# Mutating a minibinder against a bacterial GrpB family protein

Target sequence: MPRIIALTDYDPAWPGKYEQEARQIASIFGDQMISIHHIGSTAIPDIRAKPIIDIMVVVRELEKVEQFNPPMISLGYTPRGEMGIPGRRYFRKDTQEVRSHHVHVYQLGHKAIQTQLNFRDYLRAHPAKALAYSQLKSELARKFRTDPERYTESKTDFILEINRLAAIWRDQDS

Starting binder, 81 residues: MKKKYTKKEIEEKLDKFFEEKVKEFFEEFPEKKKVIPEESIYMELEDAQTPEEYEEIFKSDFPEEYVREFRKLLKELKEGR

Backbone model:
């Protein structure tokens, strides 16, 4: 049976692990940092997630981020540049040889910032939707085992629908 | 006797291989860009740590011929340089 991913039950220690790391990252980025956020599935209570803390850093000038590579390396990160996503600087950190943190740096105005924050905030506000998302990933993997392309398309359709609902929700809440 | 690749060298080769294959996938199947955000594939690949985890993601996202290319890379990485 293929593993969907090494998912674990939600760990209430994840927000504290984020905050501890975020303080160190904020100190490194200094005046370039506009904001820093806990993102990804570990940022959503009560759902199963990979135990990898995803952190988004919003900066003023993306071209300046490489200047922070040495102190990020000292903190345990490996800088990976864009790694396939234009307008991003990506860093990954292993703790005791196990992936523990990802850092995604975007310049202010990048579309991913609001999309990912809307996704997170919507699922935080709608626990039944968050649970459905977590369960759907496992169901789709089993259902489409013999057709991997259809699995990816179906998972993407669900994520895009959540993003659509999150954007509508955000507009109504403002 | 061939020298083994380090963990860092293996990760860099895997990252480069995946980046190249994602680009080839969307060049070969451009209509998939309308339904699959390229970022979603990269986000899955970022979670992988072992060759087995990479292979599972590759099987779920890519055509079988790409999986065969990945297996050839794995054999090369195990045999060393």

The site combined the target's basic strand residues R80, R88 and R92, loops around I5 and M83 to I85, and a helical stretch near Y151 to T156. The binder approached it with four helices and their connecting loops. All structures and binding effects here were computed, not measured. Each variant was compared with the reference, the best design up to that point.

## Variant 1

With S to L at position 40, K to F at 59 and D to Y at 61, the binder appeared to bind much more tightly in the prediction. L40, on helix 3, reached target I159, which serine had not engaged. On helix 4, F59 settled against target P148, and Y61 replaced a hydrogen bond to target T152 with packing. Added nonpolar burial probably helped, though no mutation was isolated. This became the reference.

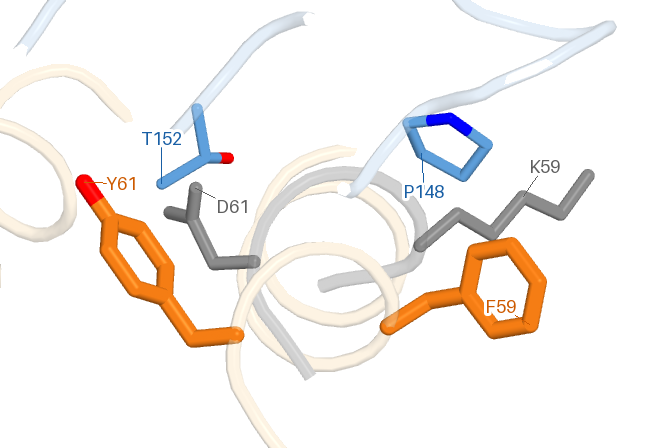
D to Y at 61 and K to F at 59 near target P148 and T152, with old side chains gray, new ones orange and target residues blue. In every panel, a dashed line is a polar contact in that particular model; the text counts only contacts that most of the models share.

## Variant 2

With K to F at position 7, E to P at 19 and E to L at 44, the modelled association deteriorated sharply. No reliable complex emerged. The mutations removed salt bridges from K7 to target D94 and from E44 to target R3, while proline may have distorted helix 1.

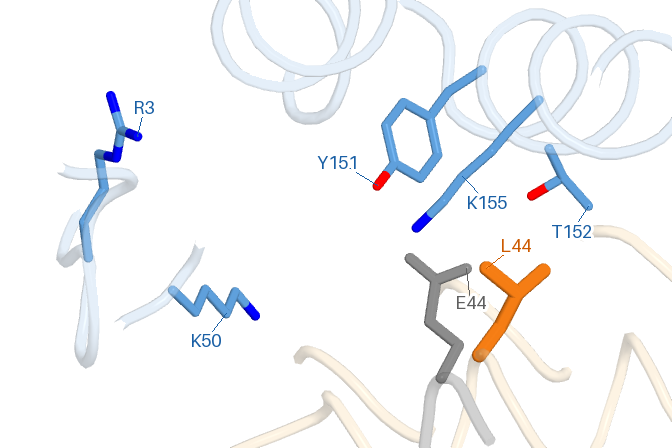
E to L at 44, with target R3, Y151 and K155.

## Variant 3

With I to S at position 36, E to L at 39 and E to M at 53, predicted binding came out far weaker than for the reference. The binder's placement was uncertain. Loop residue I36 had lacked a steady contact, but E53 had rested on target I5, and E39 had paired with target K111, which leucine cannot do.

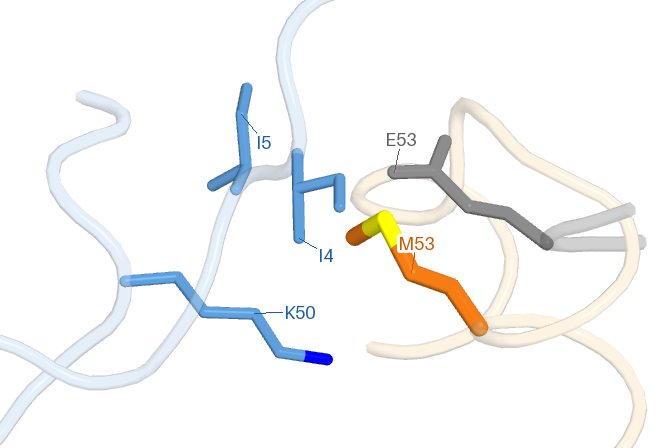
E to M at 53, with target I4, I5 and K50.

## Variant 4

Predicted affinity fell steeply for the variant with L to D at position 40, E to D at 56, I to N at 57 and S to D at 60. No dependable arrangement was found. L40, I57 and S60 had lain against target I159, I5 and F144 respectively, greasy surfaces likely to suit charged or strongly polar replacements poorly.

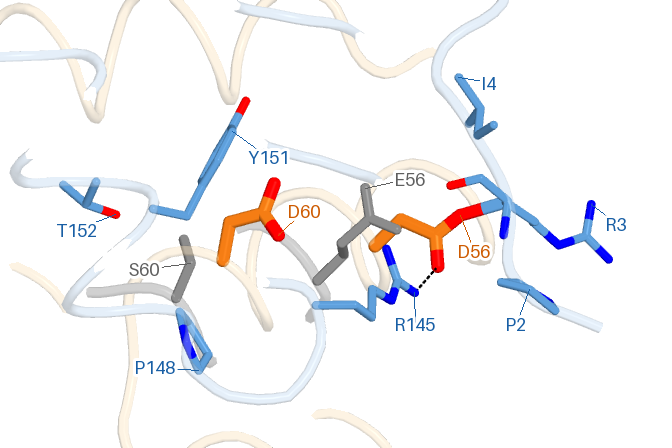
E to D at 56 and S to D at 60, with target R3, I4, R145 and Y151.

## Variant 5

With E to L at position 39, Y to E at 54 and F to H at 59, the binder was predicted to bind much less tightly. L39 still touched target I85 but lost the salt bridge to target K111, and H59 stayed on target P148. Binder Y54 had only grazed the target, so its replacement may have acted through the fold.

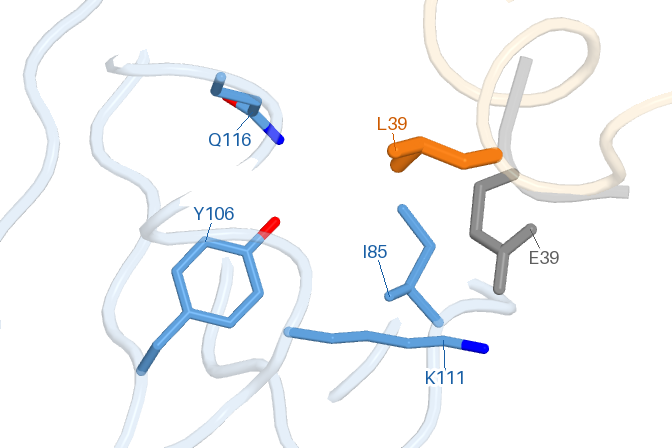
E to L at 39, with target I85 and K111.

## Variant 6

With E to K at position 19, E to M at 46, Q to S at 49 and S to N at 60, the computed association worsened greatly. The model could not place the binder with confidence. Loop residue Q49 had hydrogen-bonded to target D94 and the backbone of target E97 and R99, a network serine is probably too short to span.

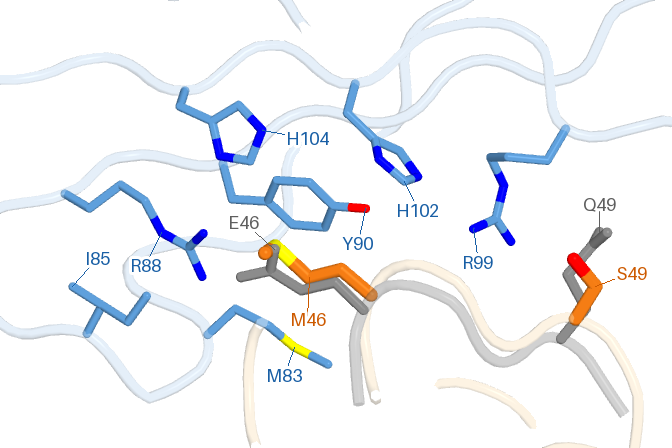
E to M at 46 and Q to S at 49, with target R88, Y90 and R99.

## Variant 7

With E to R at position 11 and P to G at 37, modelled binding came out far below the reference. The docking was unresolved. Arginine would face target R92 with a like charge where E11 had formed a salt bridge, and glycine would loosen a loop whose proline had touched target L160.

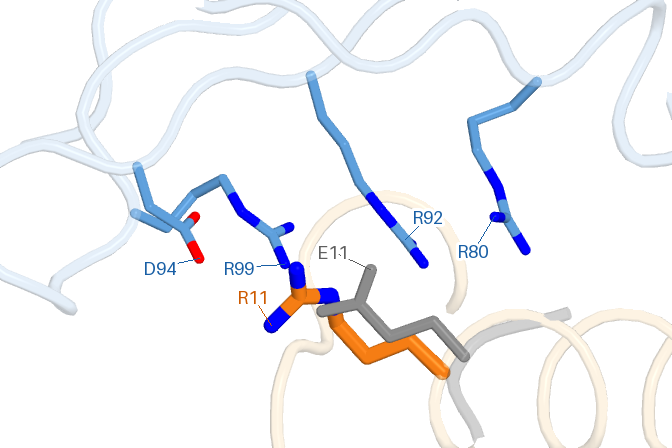
E to R at 11, laid onto the earlier design's pose, with target R80, R92 and D94.

## Variant 8

Predicted affinity dropped heavily with E to W at position 44, E to N at 46, E to L at 53 and E to Q at 56. No trustworthy complex resulted. E44 and E56 had paired with target R3, and E46 with target R88, so neutralizing them plausibly spoiled the match to this basic surface.

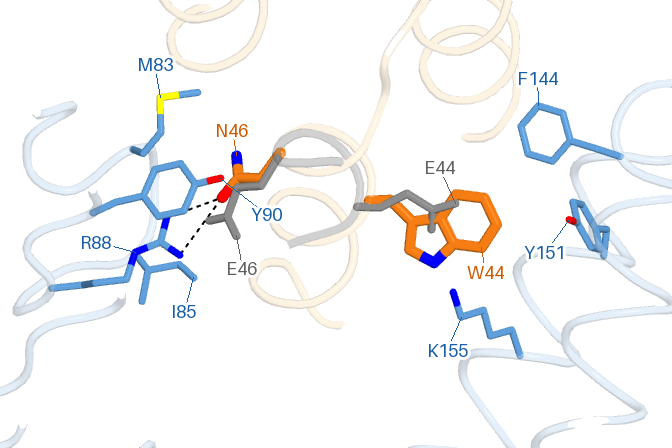
E to N at 46 and E to W at 44, with target R88, Y90, Y151 and K155.

## Variant 9

With Q to Y at position 49 and F to V at 59, the binder appeared far less tightly bound in the model. Y49 lay against target I5 and K50, abandoning glutamine's hydrogen bonds around target D94 to R99. V59 still reached target P148, making position 49 the likelier cause.

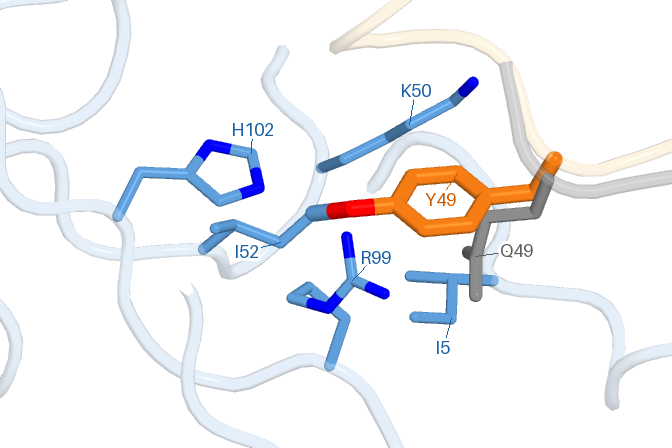
Q to Y at 49, with the old binder laid onto the new pose, near target I5, K50 and R99.

## Variant 10

With E to R at position 46, E to D at 56, F to V at 59 and S to I at 60, the predicted association deteriorated. R46 paired with target D54 instead of R88, and D56 with target R145 instead of R3. I60 made broader contact, but V59 only brushed target P148, and binder Q49 lost hydrogen bonds. The new contacts apparently did not repay the old.

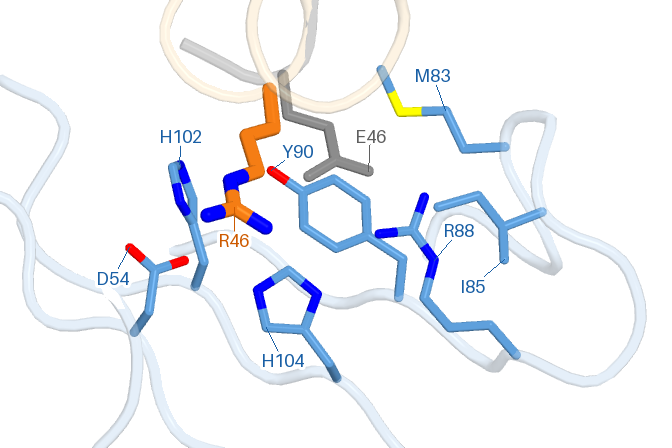
E to R at 46, with target D54, R88 and Y90.

## Variant 11

With E to P at position 12, E to W at 39, Y to S at 42 and E to K at 44, computed binding came out much weaker than for the reference. No convincing pose remained. Y42 had covered target M83 to I85, which serine could hardly do, and K44 reversed a charge that had complemented target R3.

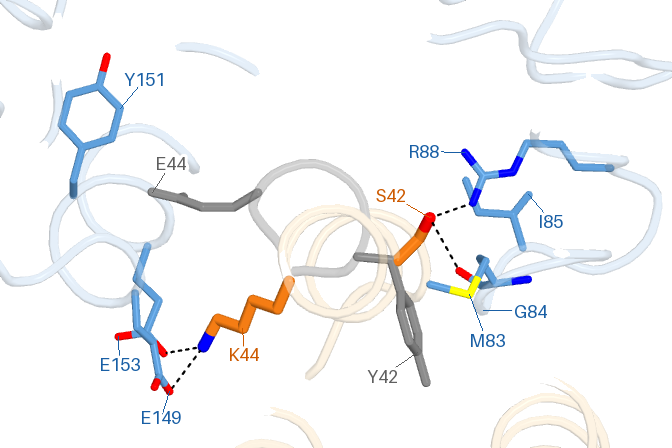
Y to S at 42 and E to K at 44, with target M83, G84, I85 and Y151.

## Variant 12

Predicted affinity went far down with V to N at position 35, L to N at 40, E to L at 46 and Y to L at 61. The binder shifted. N40 hydrogen-bonded to target Q116 and N163, L61 moved to target K155 and T156, and L46 gave up the bridge to target R88. Binder E44 and E56 both lost target R3, perhaps the price of the shift.

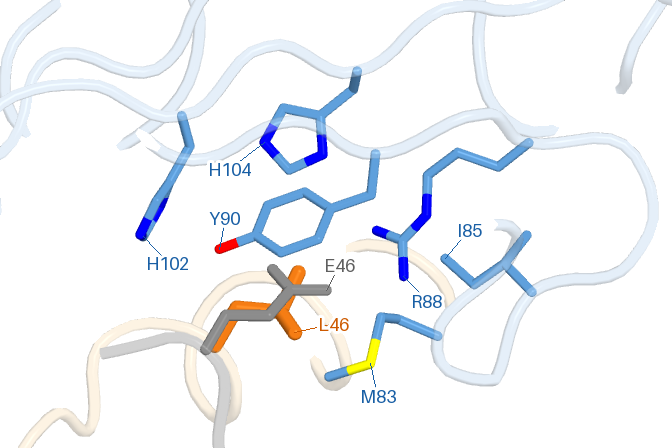
E to L at 46, with target M83, R88 and Y90.

## Variant 13

With A to D at position 48, Q to R at 49 and E to Q at 56, the binder was expected to bind much less tightly. Its position could not be established. R49 would bring positive charge beside target R99, where glutamine had hydrogen-bonded, and Q56 could not keep the salt bridge to target R3.

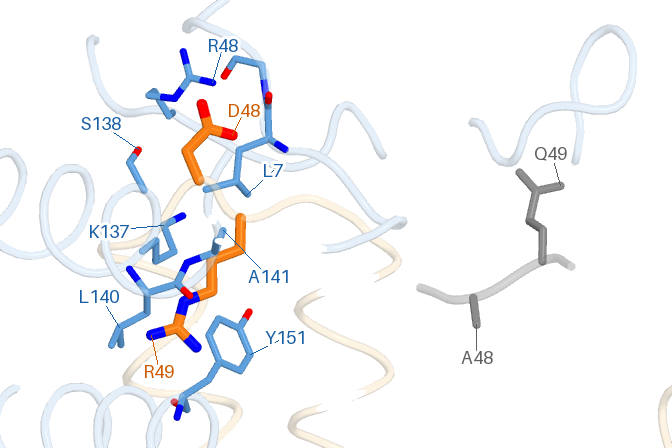
Q to R at 49 and A to D at 48, laid onto the earlier design's pose, with target L7, R48 and K137.

## Variant 14

With E to D at position 12 and F to Q at 18, the modelled association improved. On helix 1, D12 formed a salt bridge with target R80, which glutamate had only skimmed, while Q18 came lightly against target M83. The shorter acid may have fitted better, though the mutations were not separated. This became the reference.

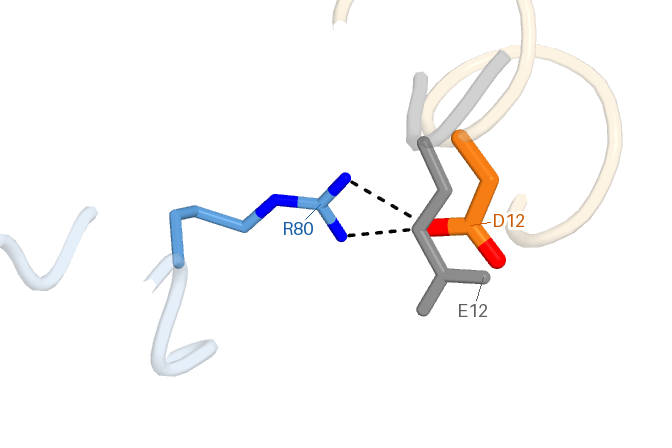
E to D at 12, with target R80.

## Variant 15

With K to E at position 8, E to D at 11 and E to L at 46, predicted binding came out weaker than for the reference. E8 removed a like charge near target R80, and D11 kept the bridge to target R92. L46 stayed on target Y90 but lost the bridge to target R88 and a backbone hydrogen bond to target H102. The contacts did not single out a cause.

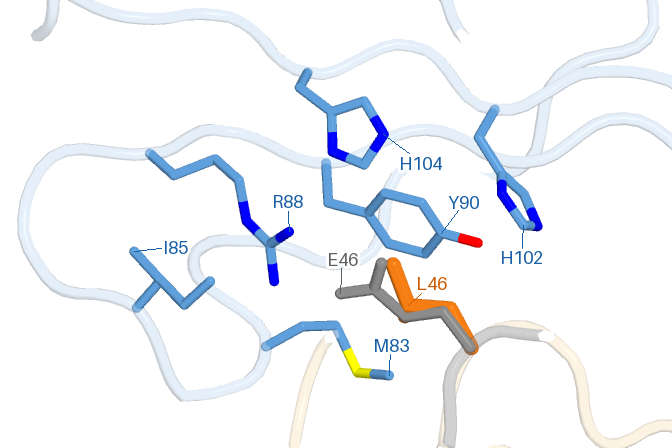
E to L at 46, with target R88, Y90 and H102.

## Variant 16

Predicted affinity went up with K to E at position 8, E to V at 19, E to L at 46 and S to A at 60. V19 nestled against target M83 and G84, and A60 against target F144, where the old residues had made only glancing contacts with the target. L46 retained backbone hydrogen bonds to target R99 and H102.

The mutations at 8 and 46 were shared with variant 15, so the difference presumably lay in V19, A60 or keeping E11. The bridge to target R88 was evidently dispensable here. This became the reference.

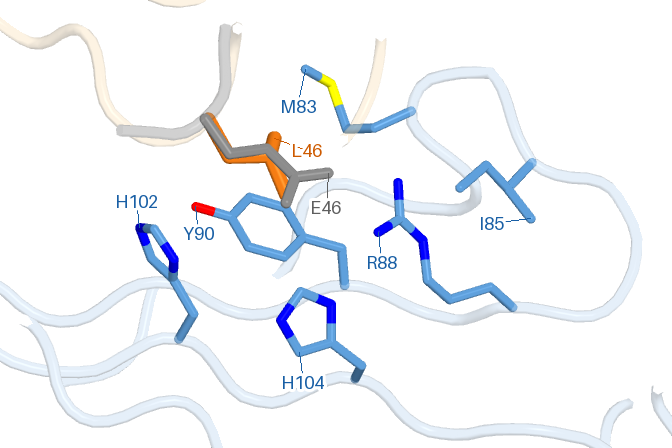
E to L at 46, with target M83, Y90 and H102.

## Variant 17

With E to D at position 11, K to E at 16 and I to V at 57, the binder appeared to bind much less tightly in the prediction. D11 still paired with target R92, and position 16 had no steady contact before or after. The smaller V57 no longer reached target I5, and binder Q49 lost its hydrogen bonds to target D94 and E97.

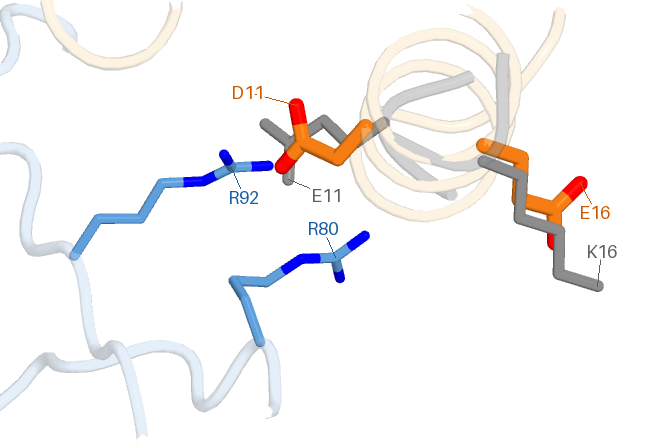
E to D at 11 and K to E at 16, with target R80 and R92.

## Variant 18

With only E to D at position 11 and K to E at 16, the computed association deteriorated. D11 held target R92, but binder Q49 again lost the same hydrogen bonds. The decline was milder than in variant 17, suggesting that shortening I57 had carried its own cost. Every variant with D11 fell behind, though it was never tested alone.

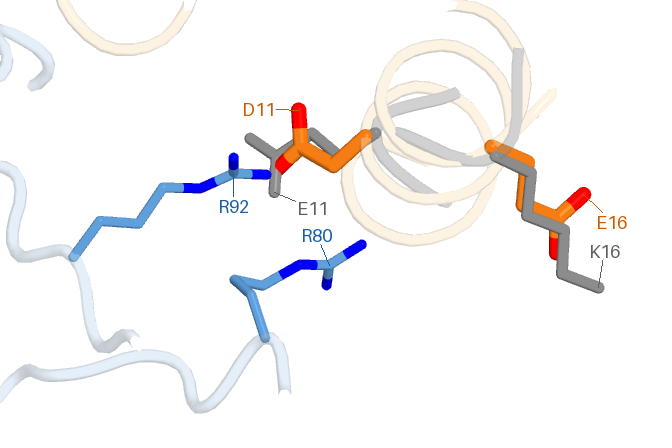
E to D at 11 and K to E at 16, beside target R80 and R92.

## The best design and what the target favors

Variant 16 was best overall, carrying forward the mutations of variants 1 and 14. Its interface was modelled confidently, and its predicted binding was far stronger than the starting binder's.

Final binder: MKKKYTKEEIEDKLDKFQVEKVKEFFEEFPEKKKVIPEELIYMELLDAQTPEEYEEIFFAYFPEEYVREFRKLLKELKEGR

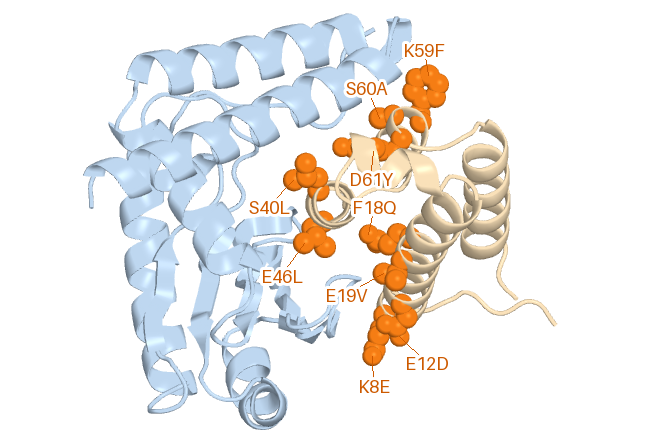
The whole final complex, with the target pale blue, the binder pale orange and side chains that differ from the start as orange spheres.

The predictions favored acids facing the target's basic residues: binder E11, D12 and D15 at target R80 and R92, E39 at K111, and E44 and E56 at R3. Length seemed to matter, with glutamate preferred at 11 and aspartate at 12. Glutamine at 49 suited the target's backbone around E97 to R99.

They also favored nonpolar cover: binder V19 and Y42 on the target's M83 to I85 loop, L40 on I159, I57 on I5, F59 and a small A60 around F144 and P148, and Y61 on T152. Position 46 accepted leucine against target Y90, with its backbone supplying the hydrogen bonds.

Because mutations came in groups, most of these preferences remain inferences. The predictions argued against neutralizing or reversing the acids at 11, 39, 44 and 56, replacing Q49, shrinking I57 or F59, making position 40 polar, and putting proline into helix 1.